A nanobody against archaeal ribosomal protein eS17

The surface this nanobody covers is mostly helical, with leucines and valines lying among charged and polar side chains and a short loop at one side. It belongs to eS17, a protein of the archaeal small ribosomal subunit. Every structure here is a prediction, and every verdict on binding is computed from those structures, not measured.

Target: MGKVRPRLVKRAAEQMVEKHPAKFSEEFGNNKKSVSALLEVPSKRVRNMIAGYTTRLVKQDKRKQQ

Starting nanobody: QVQLQESGGGLVQAGGSLRLSCAASGYTSGIDFMGWYRQAPGKEREFVAAISRGGFPLYADSVKGRFTISRDNAKNTVYLQMNSLKPEDTAVYYCAAISLSSDEPDYWGQGTQVTVSS

The predicted pose of the binder on its target:
């Protein structure tokens, strides 16, 4: 069973936050907007999946610095 | 239904360059990413690079700085410029068109062989 789709979602989130850290925050609503802009008109489900990962990554990064 | 046509593979010396192309036809409106995976004998298929509809590129760590993915939206074609090739880049390269929606299958090309000799 291929796991292409979940790994790609994770990669996209990681590299979006890496490349555009100022566009992502701990706020899911902000991150939905940023993901939509970078993917250009994604479905709501795809946008939310990736935005959820970006939110998790930002929260993880802030915990490391405390 | 999406059809993928790959081209550009071949034999090249280490340090050389190749450019792969993948043209998509059919109903592409549901495709979120197009890109490349590769498989060497006896290994699992691994991610190489992908680009979103809006042009956001993704790369595997092993190819960052050496490979560049791009797309021509007018032709529904993605390109992989492969520079500074190494023998460990030898593999069959598969074009992929991927919908992140659970309702769509992923689409794969037939593969093109890239062989890098030392």
């Amino acid at each position: 069973m291929g796991k292409v789709r979940p790994r790609l979602v994770k990669r996209a989130a990681e590299q979006m936050v890496e490349k555009h850290p100022a566009k992502f925050s701990e706020e899911f609503g902000n991150n939905k907007k940023s993901v939509s802009a970078l993917l250009e008109v994604p479905s709501k489900r795809v946008r939310n999946m990736i935005a959820g990962y970006t939110t998790r990554l930002v929260k993880q990064d802030k915990r490391k610095q405390q | 239904q999406v059809q993928l046509q790959e081209s550009g593979g071949g034999l090249v010396q280490a340090g050389g360059s190749l450019r792969l192309s993948c043209a998509a036809s059919g109903y592409t409106s549901g495709i979120d990413f197009m890109g490349w995976y590769r498989q060497a004998p006896g290994k699992e298929r691994e991610f190489v690079a992908a680009i979103s509809r809006g042009g956001f590129p993704l790369y595997a760590d092993s190819v960052k700085g050496r490979f560049t993915i791009s797309r021509d939206n007018a032709k529904n074609t993605v390109y992989l410029q492969m520079n500074s090739l190494k023998p460990e880049d030898t593999a069959v390269y598969y074009c992929a068109a991927i919908s992140l929606s659970s309702d769509e299958p992923d689409y794969w090309g037939q593969g093109t062989q890239v062989t890098v000799s030392s």

Residues are numbered sequentially along each chain, not by an antibody scheme. Each round makes substitutions in the parent, the best design so far.

Q: A colleague thinks serine 52 to phenylalanine with phenylalanine 56 to glutamate, both in CDR2, weakens binding. Is that true?

A: Yes, predicted binding is far weaker. Position 52 extends its reach from target Leu39 to Ala12 and Ile50 as well. But Phe56 lay against target Gln15, Met16 and Lys19, and glutamate leaves them for Leu39. Losing that aromatic cover may be costly, though either substitution could be responsible.

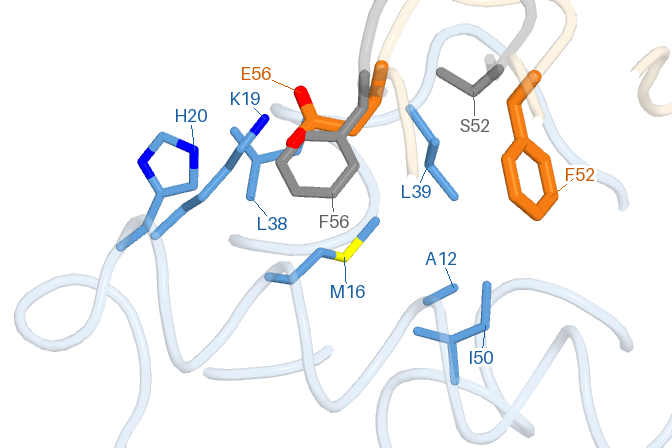
Phenylalanine 52 and glutamate 56 near target Met16 and Leu39, with old side chains gray, new ones orange and target residues blue. Dashes in these pictures mark polar contacts in a single prediction; the discussion ignores those that don't recur across predictions.

Q: How is binding affected by serine 52 to leucine alone?

A: Hardly at all, in the model. Leucine meets target Leu39 as serine did, while the binder's Phe33 loses that contact, so one contact may simply offset another. The parent stays.

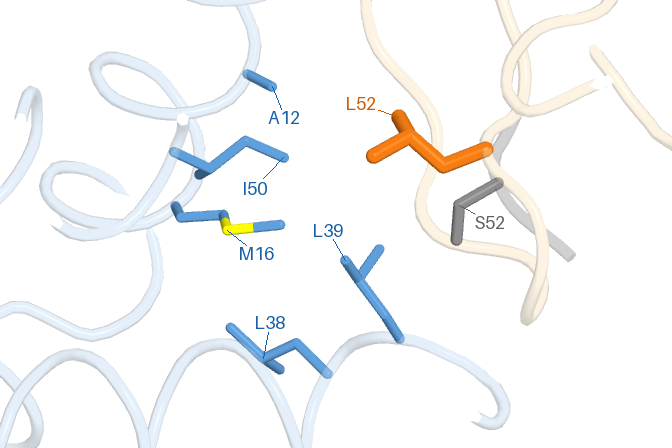
Serine 52 to leucine, beside target Leu38 and Leu39.

Q: Will leucine 58 to tyrosine, in CDR2, let the binder engage more strongly?

A: No, it is predicted to engage far less strongly. Leu58 nestles among target Leu8, Arg11, Ala12 and Gln15, and with tyrosine the binder cannot be placed reliably. The ring is probably too large for this spot.

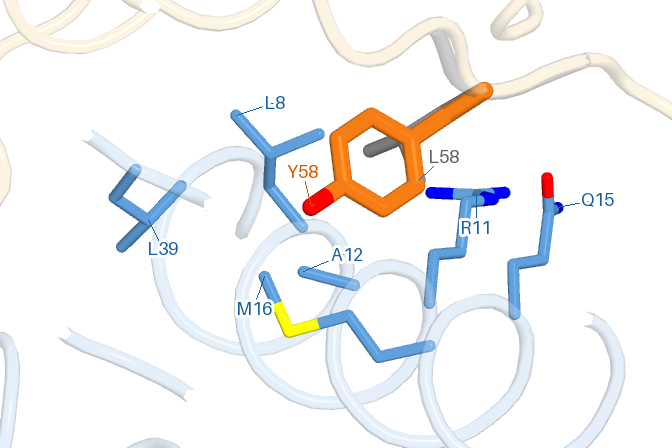
Leucine 58 to tyrosine, laid onto the parent's pose near target Arg11, Ala12 and Gln15.

Q: Is my colleague right that phenylalanine 56 to histidine with isoleucine 98 to valine binds more poorly?

A: Yes, according to the prediction. Histidine keeps target Met16 but trades Gln15 and Lys19 for Leu38 and Leu39. In CDR3, valine retains isoleucine's contacts with target Val4 and Leu8. The smaller, more polar ring is a plausible cause, but the pair cannot be separated.

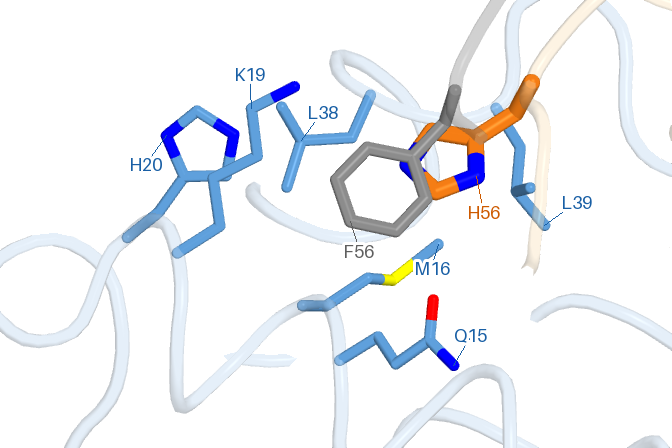
Phenylalanine 56 to histidine, near target Met16, Leu38 and Leu39.

Q: What do phenylalanine 33 to tyrosine and leucine 100 to valine do to binding?

A: They lower it in the model. In CDR1, position 33 keeps target Leu8 but loses Leu39. In CDR3, the shorter valine keeps target Val46 but loses Leu8 and Val9. Both thin out the nonpolar contact, so either may contribute.

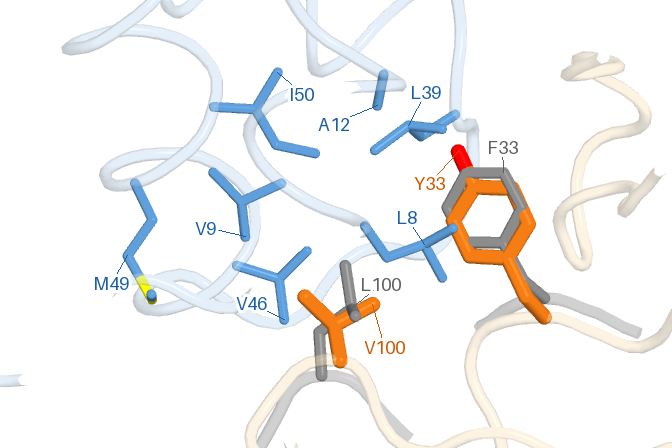
Tyrosine 33 and valine 100, with target Leu8, Val9, Leu39 and Val46.

Q: Will tyrosine 59 to lysine, in CDR2, strengthen the interaction?

A: No, the computed strength is about the same. Both residues make a backbone hydrogen bond to target Gln15, which presumably leaves the side chain free to vary.

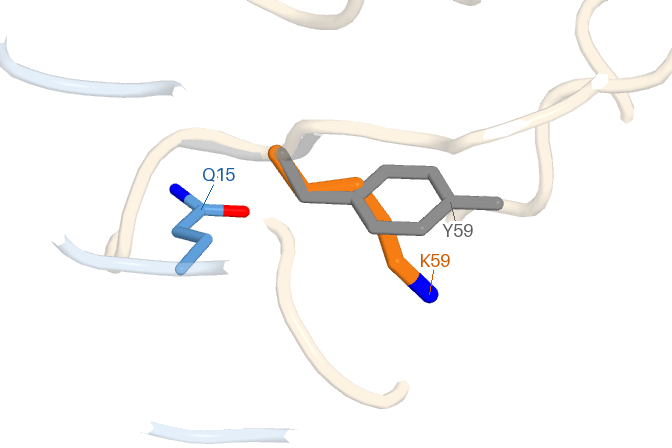
Tyrosine 59 to lysine, beside target Gln15.

Q: My colleague expects isoleucine 98 to alanine to bind more poorly. Do you agree?

A: Yes, the model agrees. Isoleucine covers target Val4 and Leu8, whereas alanine only grazes Leu8. The binder's Tyr37 also loses Val4. A methyl group seems too small to fill this space.

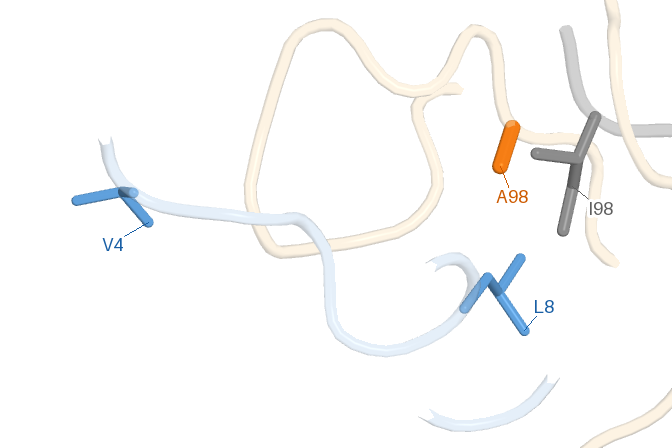
Isoleucine 98 to alanine, facing target Val4 and Leu8.

Q: How does isoleucine 98 to arginine affect binding?

A: Negatively, by prediction. Arginine reaches target Leu8 but not Val4, and the backbone hydrogen bonds from binder Ser99 and Glu104 to target Arg5 disappear. Taken with alanine, this suggests the site needs nonpolar bulk rather than length.

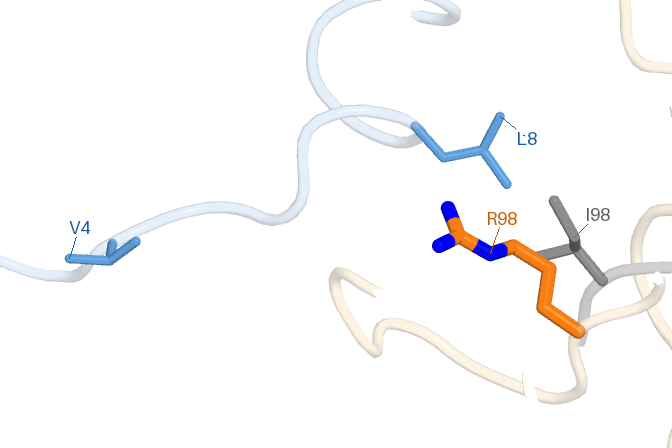
Isoleucine 98 to arginine, facing target Val4 and Leu8.

Q: Will aspartate 106 to isoleucine, in CDR3, give a stronger hold?

A: Yes, a stronger one is predicted. Aspartate's salt bridge with target Arg5 gives way to packing against Val4 and Arg5. Binder Leu100 also gains Arg5, although Ile98 and Trp108 lose Val4. An exposed salt bridge competes with water, so covering valine and arginine's hydrocarbon stem may be worth more. This variant becomes the parent.

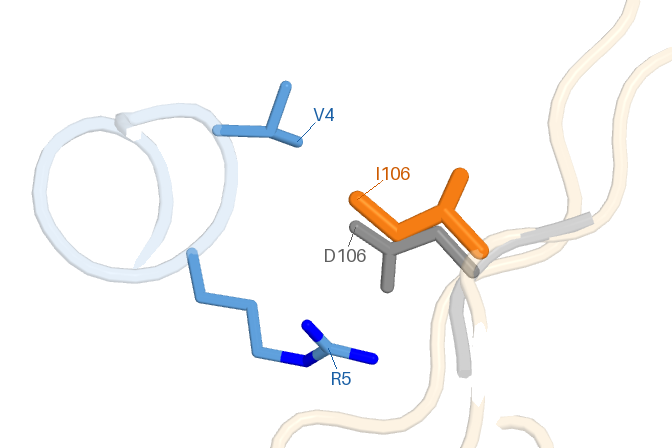
Aspartate 106 to isoleucine, beside target Val4 and Arg5.

Q: Does phenylalanine 33 to asparagine with serine 102 to histidine weaken binding, as my colleague believes?

A: Yes, the predicted loss is large, and no dependable arrangement of the complex emerges. Phe33 spanned target Leu8 and Leu39, while Ser102 in CDR3 only brushed Arg45. A small amide suits two leucines poorly, but histidine may share the blame.

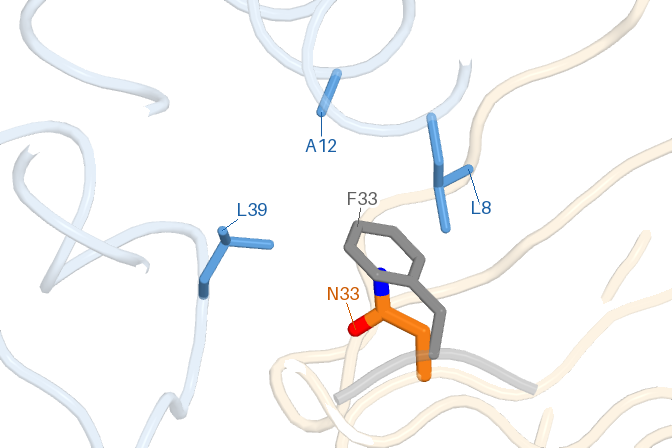
Phenylalanine 33 to asparagine, laid onto the parent's pose near target Leu8 and Leu39.

Q: How is binding affected by aspartate 32 to leucine, in CDR1, with glycine 54 to proline, in CDR2?

A: The prediction scarcely moves, and the parent stays. Both original residues only skimmed the target. Leucine now rests against target Leu39, Val41 and Pro42, and proline against Leu39 and Glu40. The contacts do not explain why this brings no gain.

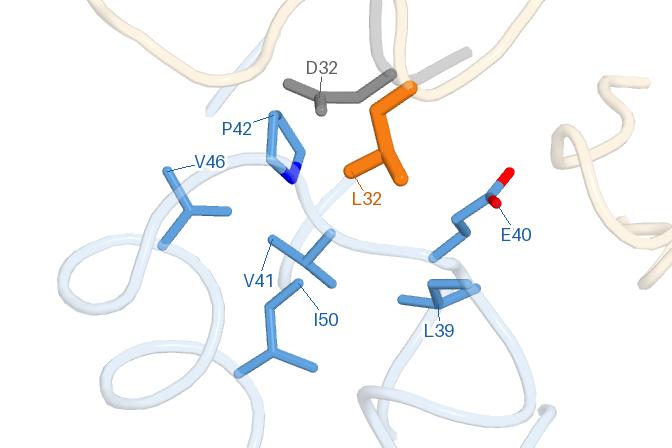
Aspartate 32 to leucine, near target Leu39, Val41 and Pro42.

Q: Will serine 52 to isoleucine tighten binding?

A: No, modelled binding is comparable. In this parent, serine hydrogen-bonds to the backbone of target Leu38. Isoleucine gives that up but keeps Leu39, again at the expense of binder Phe33. As with leucine, gains and losses appear to balance.

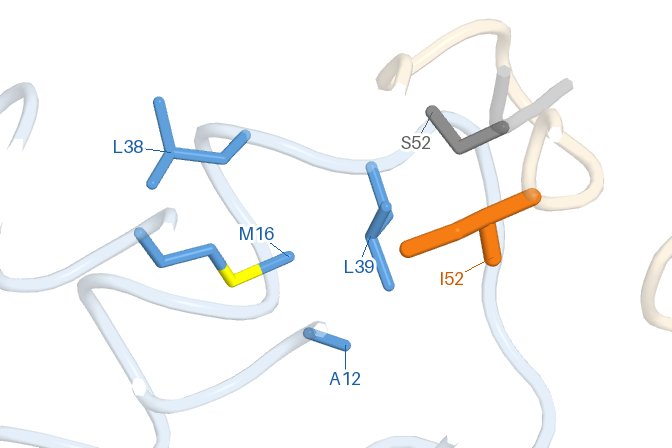
Serine 52 to isoleucine, beside target Leu38 and Leu39.

Q: My colleague suspects that serine 99 to glutamine with serine 101 to glutamate, in CDR3, binds more poorly. Is that so?

A: No, predicted binding is similar, so neither is kept. Position 99 retains its backbone hydrogen bond to target Arg5. Position 101, previously in faint contact, gains a hydrogen bond to target Ser43 and a salt bridge with Arg45. These may do little more than replace bonds to water.

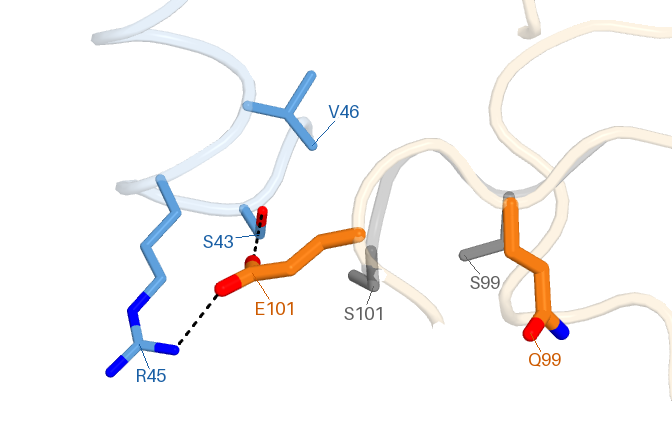
Glutamine 99 and glutamate 101, with target Ser43, Arg45 and Val46.

Q: What does leucine 100 to glutamine do to binding?

A: It reduces the computed strength. Leucine touches target Arg5, Leu8, Val9 and Val46, while glutamine keeps only Val46, as valine did. New contacts from binder Asp32 do not compensate. The site seems to need both leucine's reach and its nonpolar tip.

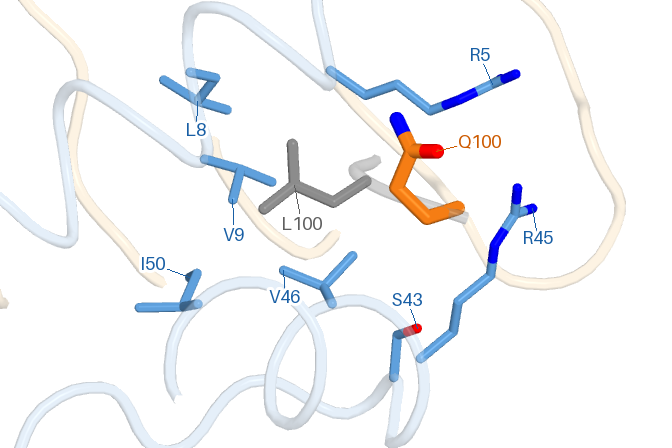
Leucine 100 to glutamine, among target Arg5, Leu8, Val9 and Val46.

Q: Will serine 102 to valine make the binder engage more strongly?

A: No, less strongly in the model. Serine just brushed target Arg45, and valine has no consistent partner. Yet binder Ser99 and Leu100 lose Arg5, and Phe33 loses Leu8. The effect is probably indirect, through the shape of CDR3.

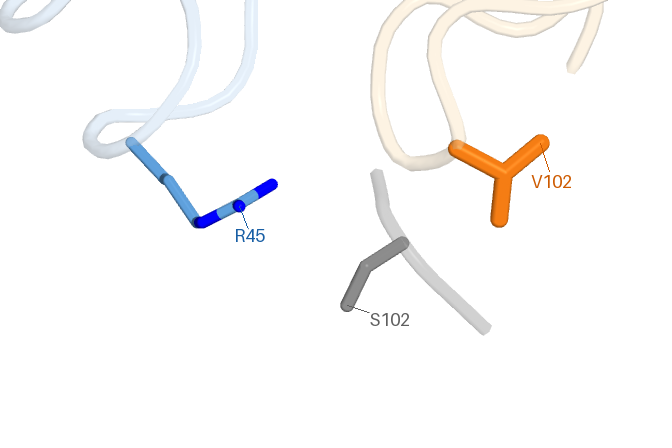
Serine 102 to valine, near target Arg45.

Q: Would you agree with my colleague that leucine 58 to glycine binds more poorly?

A: Yes, far more poorly by prediction. Glycine removes the side chain that met target Arg11, Ala12 and Gln15, and the model finds no trustworthy placement. Too little bulk appears as damaging here as too much.

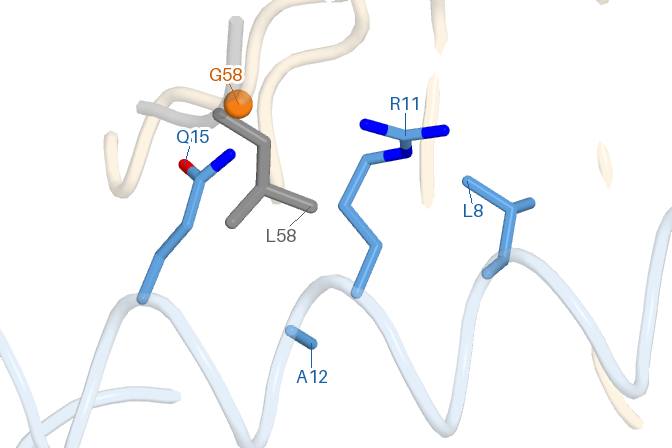
Leucine 58 to glycine, facing target Arg11, Ala12 and Gln15.

Q: How does binding respond to serine 52 to isoleucine with phenylalanine 56 to valine?

A: It falls sharply in the prediction. Valine abandons target Gln15, Met16, Lys19 and Leu38 for Leu39, and binder Lys64 loses its salt bridge with target Glu18. Isoleucine 52 again loses the bond to Leu38, but alone it was neutral in this parent, which points to the missing ring at 56.

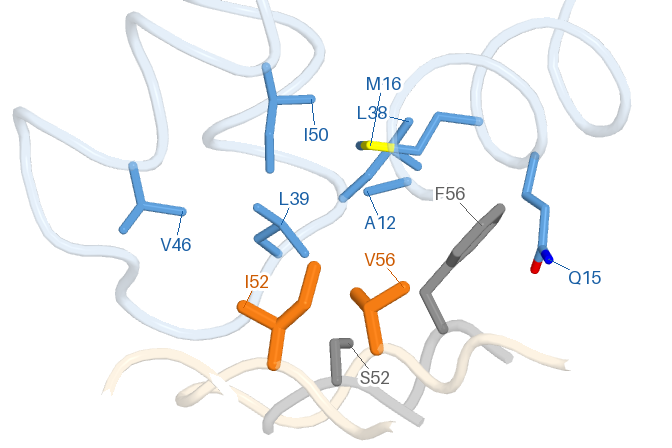
Isoleucine 52 and valine 56, near target Gln15, Met16, Leu38 and Leu39.

Q: Will leucine 58 to histidine improve the hold?

A: No, the expected hold is far weaker. Leucine's contacts with target Arg11, Ala12 and Gln15 give way to an uncertain binding position. With tyrosine and glycine, this suggests a snug site suited to a medium aliphatic side chain.

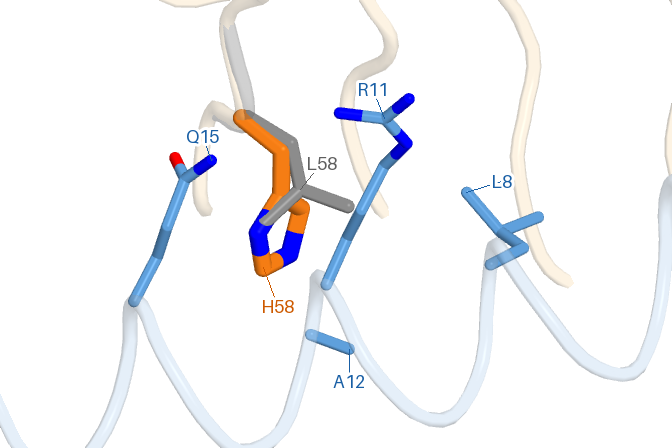
Leucine 58 to histidine, laid onto the parent's pose near target Arg11, Ala12 and Gln15.

Q: My colleague thinks glycine 54 to alanine with serine 102 to proline binds more poorly. What is your opinion?

A: No, it is predicted to bind more strongly. Where glycine skimmed target Leu38 and Glu40, alanine lies against Leu39 and Glu40 and forms a backbone-to-backbone hydrogen bond with Leu39. Position 102 shifts from grazing target Arg45 to grazing Arg5, and binder Lys64 loses its salt bridge. Both substitutions restrict the backbone and may steady their loops, but neither can be credited alone. Both are kept.

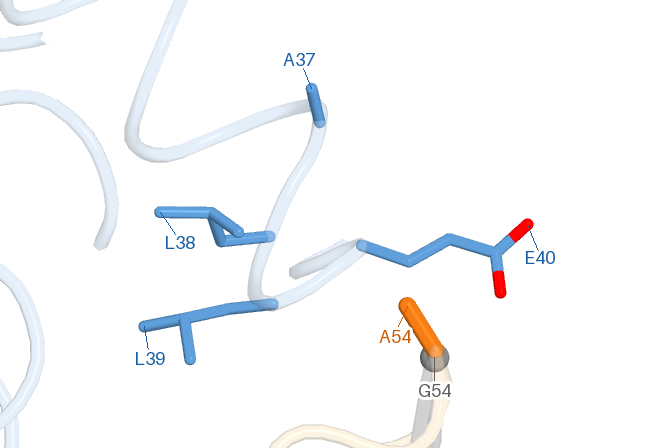
Glycine 54 to alanine, beside target Leu39 and Glu40.

This variant is the best overall, carrying alanine 54, proline 102 and isoleucine 106. Its interface is modelled with confidence, and its predicted binding is far stronger than the starting design's.

Final nanobody: QVQLQESGGGLVQAGGSLRLSCAASGYTSGIDFMGWYRQAPGKEREFVAAISRAGFPLYADSVKGRFTISRDNAKNTVYLQMNSLKPEDTAVYYCAAISLSPDEPIYWGQGTQVTVSS

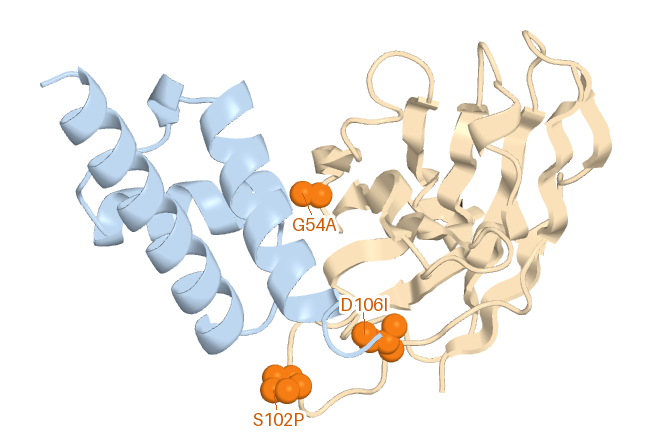
The final complex, with the target pale blue, the binder pale orange and side chains that differ from the start as orange spheres.

The predictions favor nonpolar side chains of well-matched size. Binder position 58 wants leucine against target Arg11, Ala12 and Gln15, and position 56 phenylalanine over Gln15, Met16 and Lys19. Leu100 and isoleucines 98 and 106 cover the patch around target Val4, Arg5 and Leu8. Phe33 seems worth keeping between target Leu8 and Leu39, though it was never changed alone, and alanine 54 with proline 102 is favored as a pair.

Positions 52 and 59 tolerate the single substitutions tried. The predictions argue against rings or glycine at 58, small or polar replacements at 56, 98 and 100, and valine at 102, and they give little reason to add salt bridges at the edge of the interface.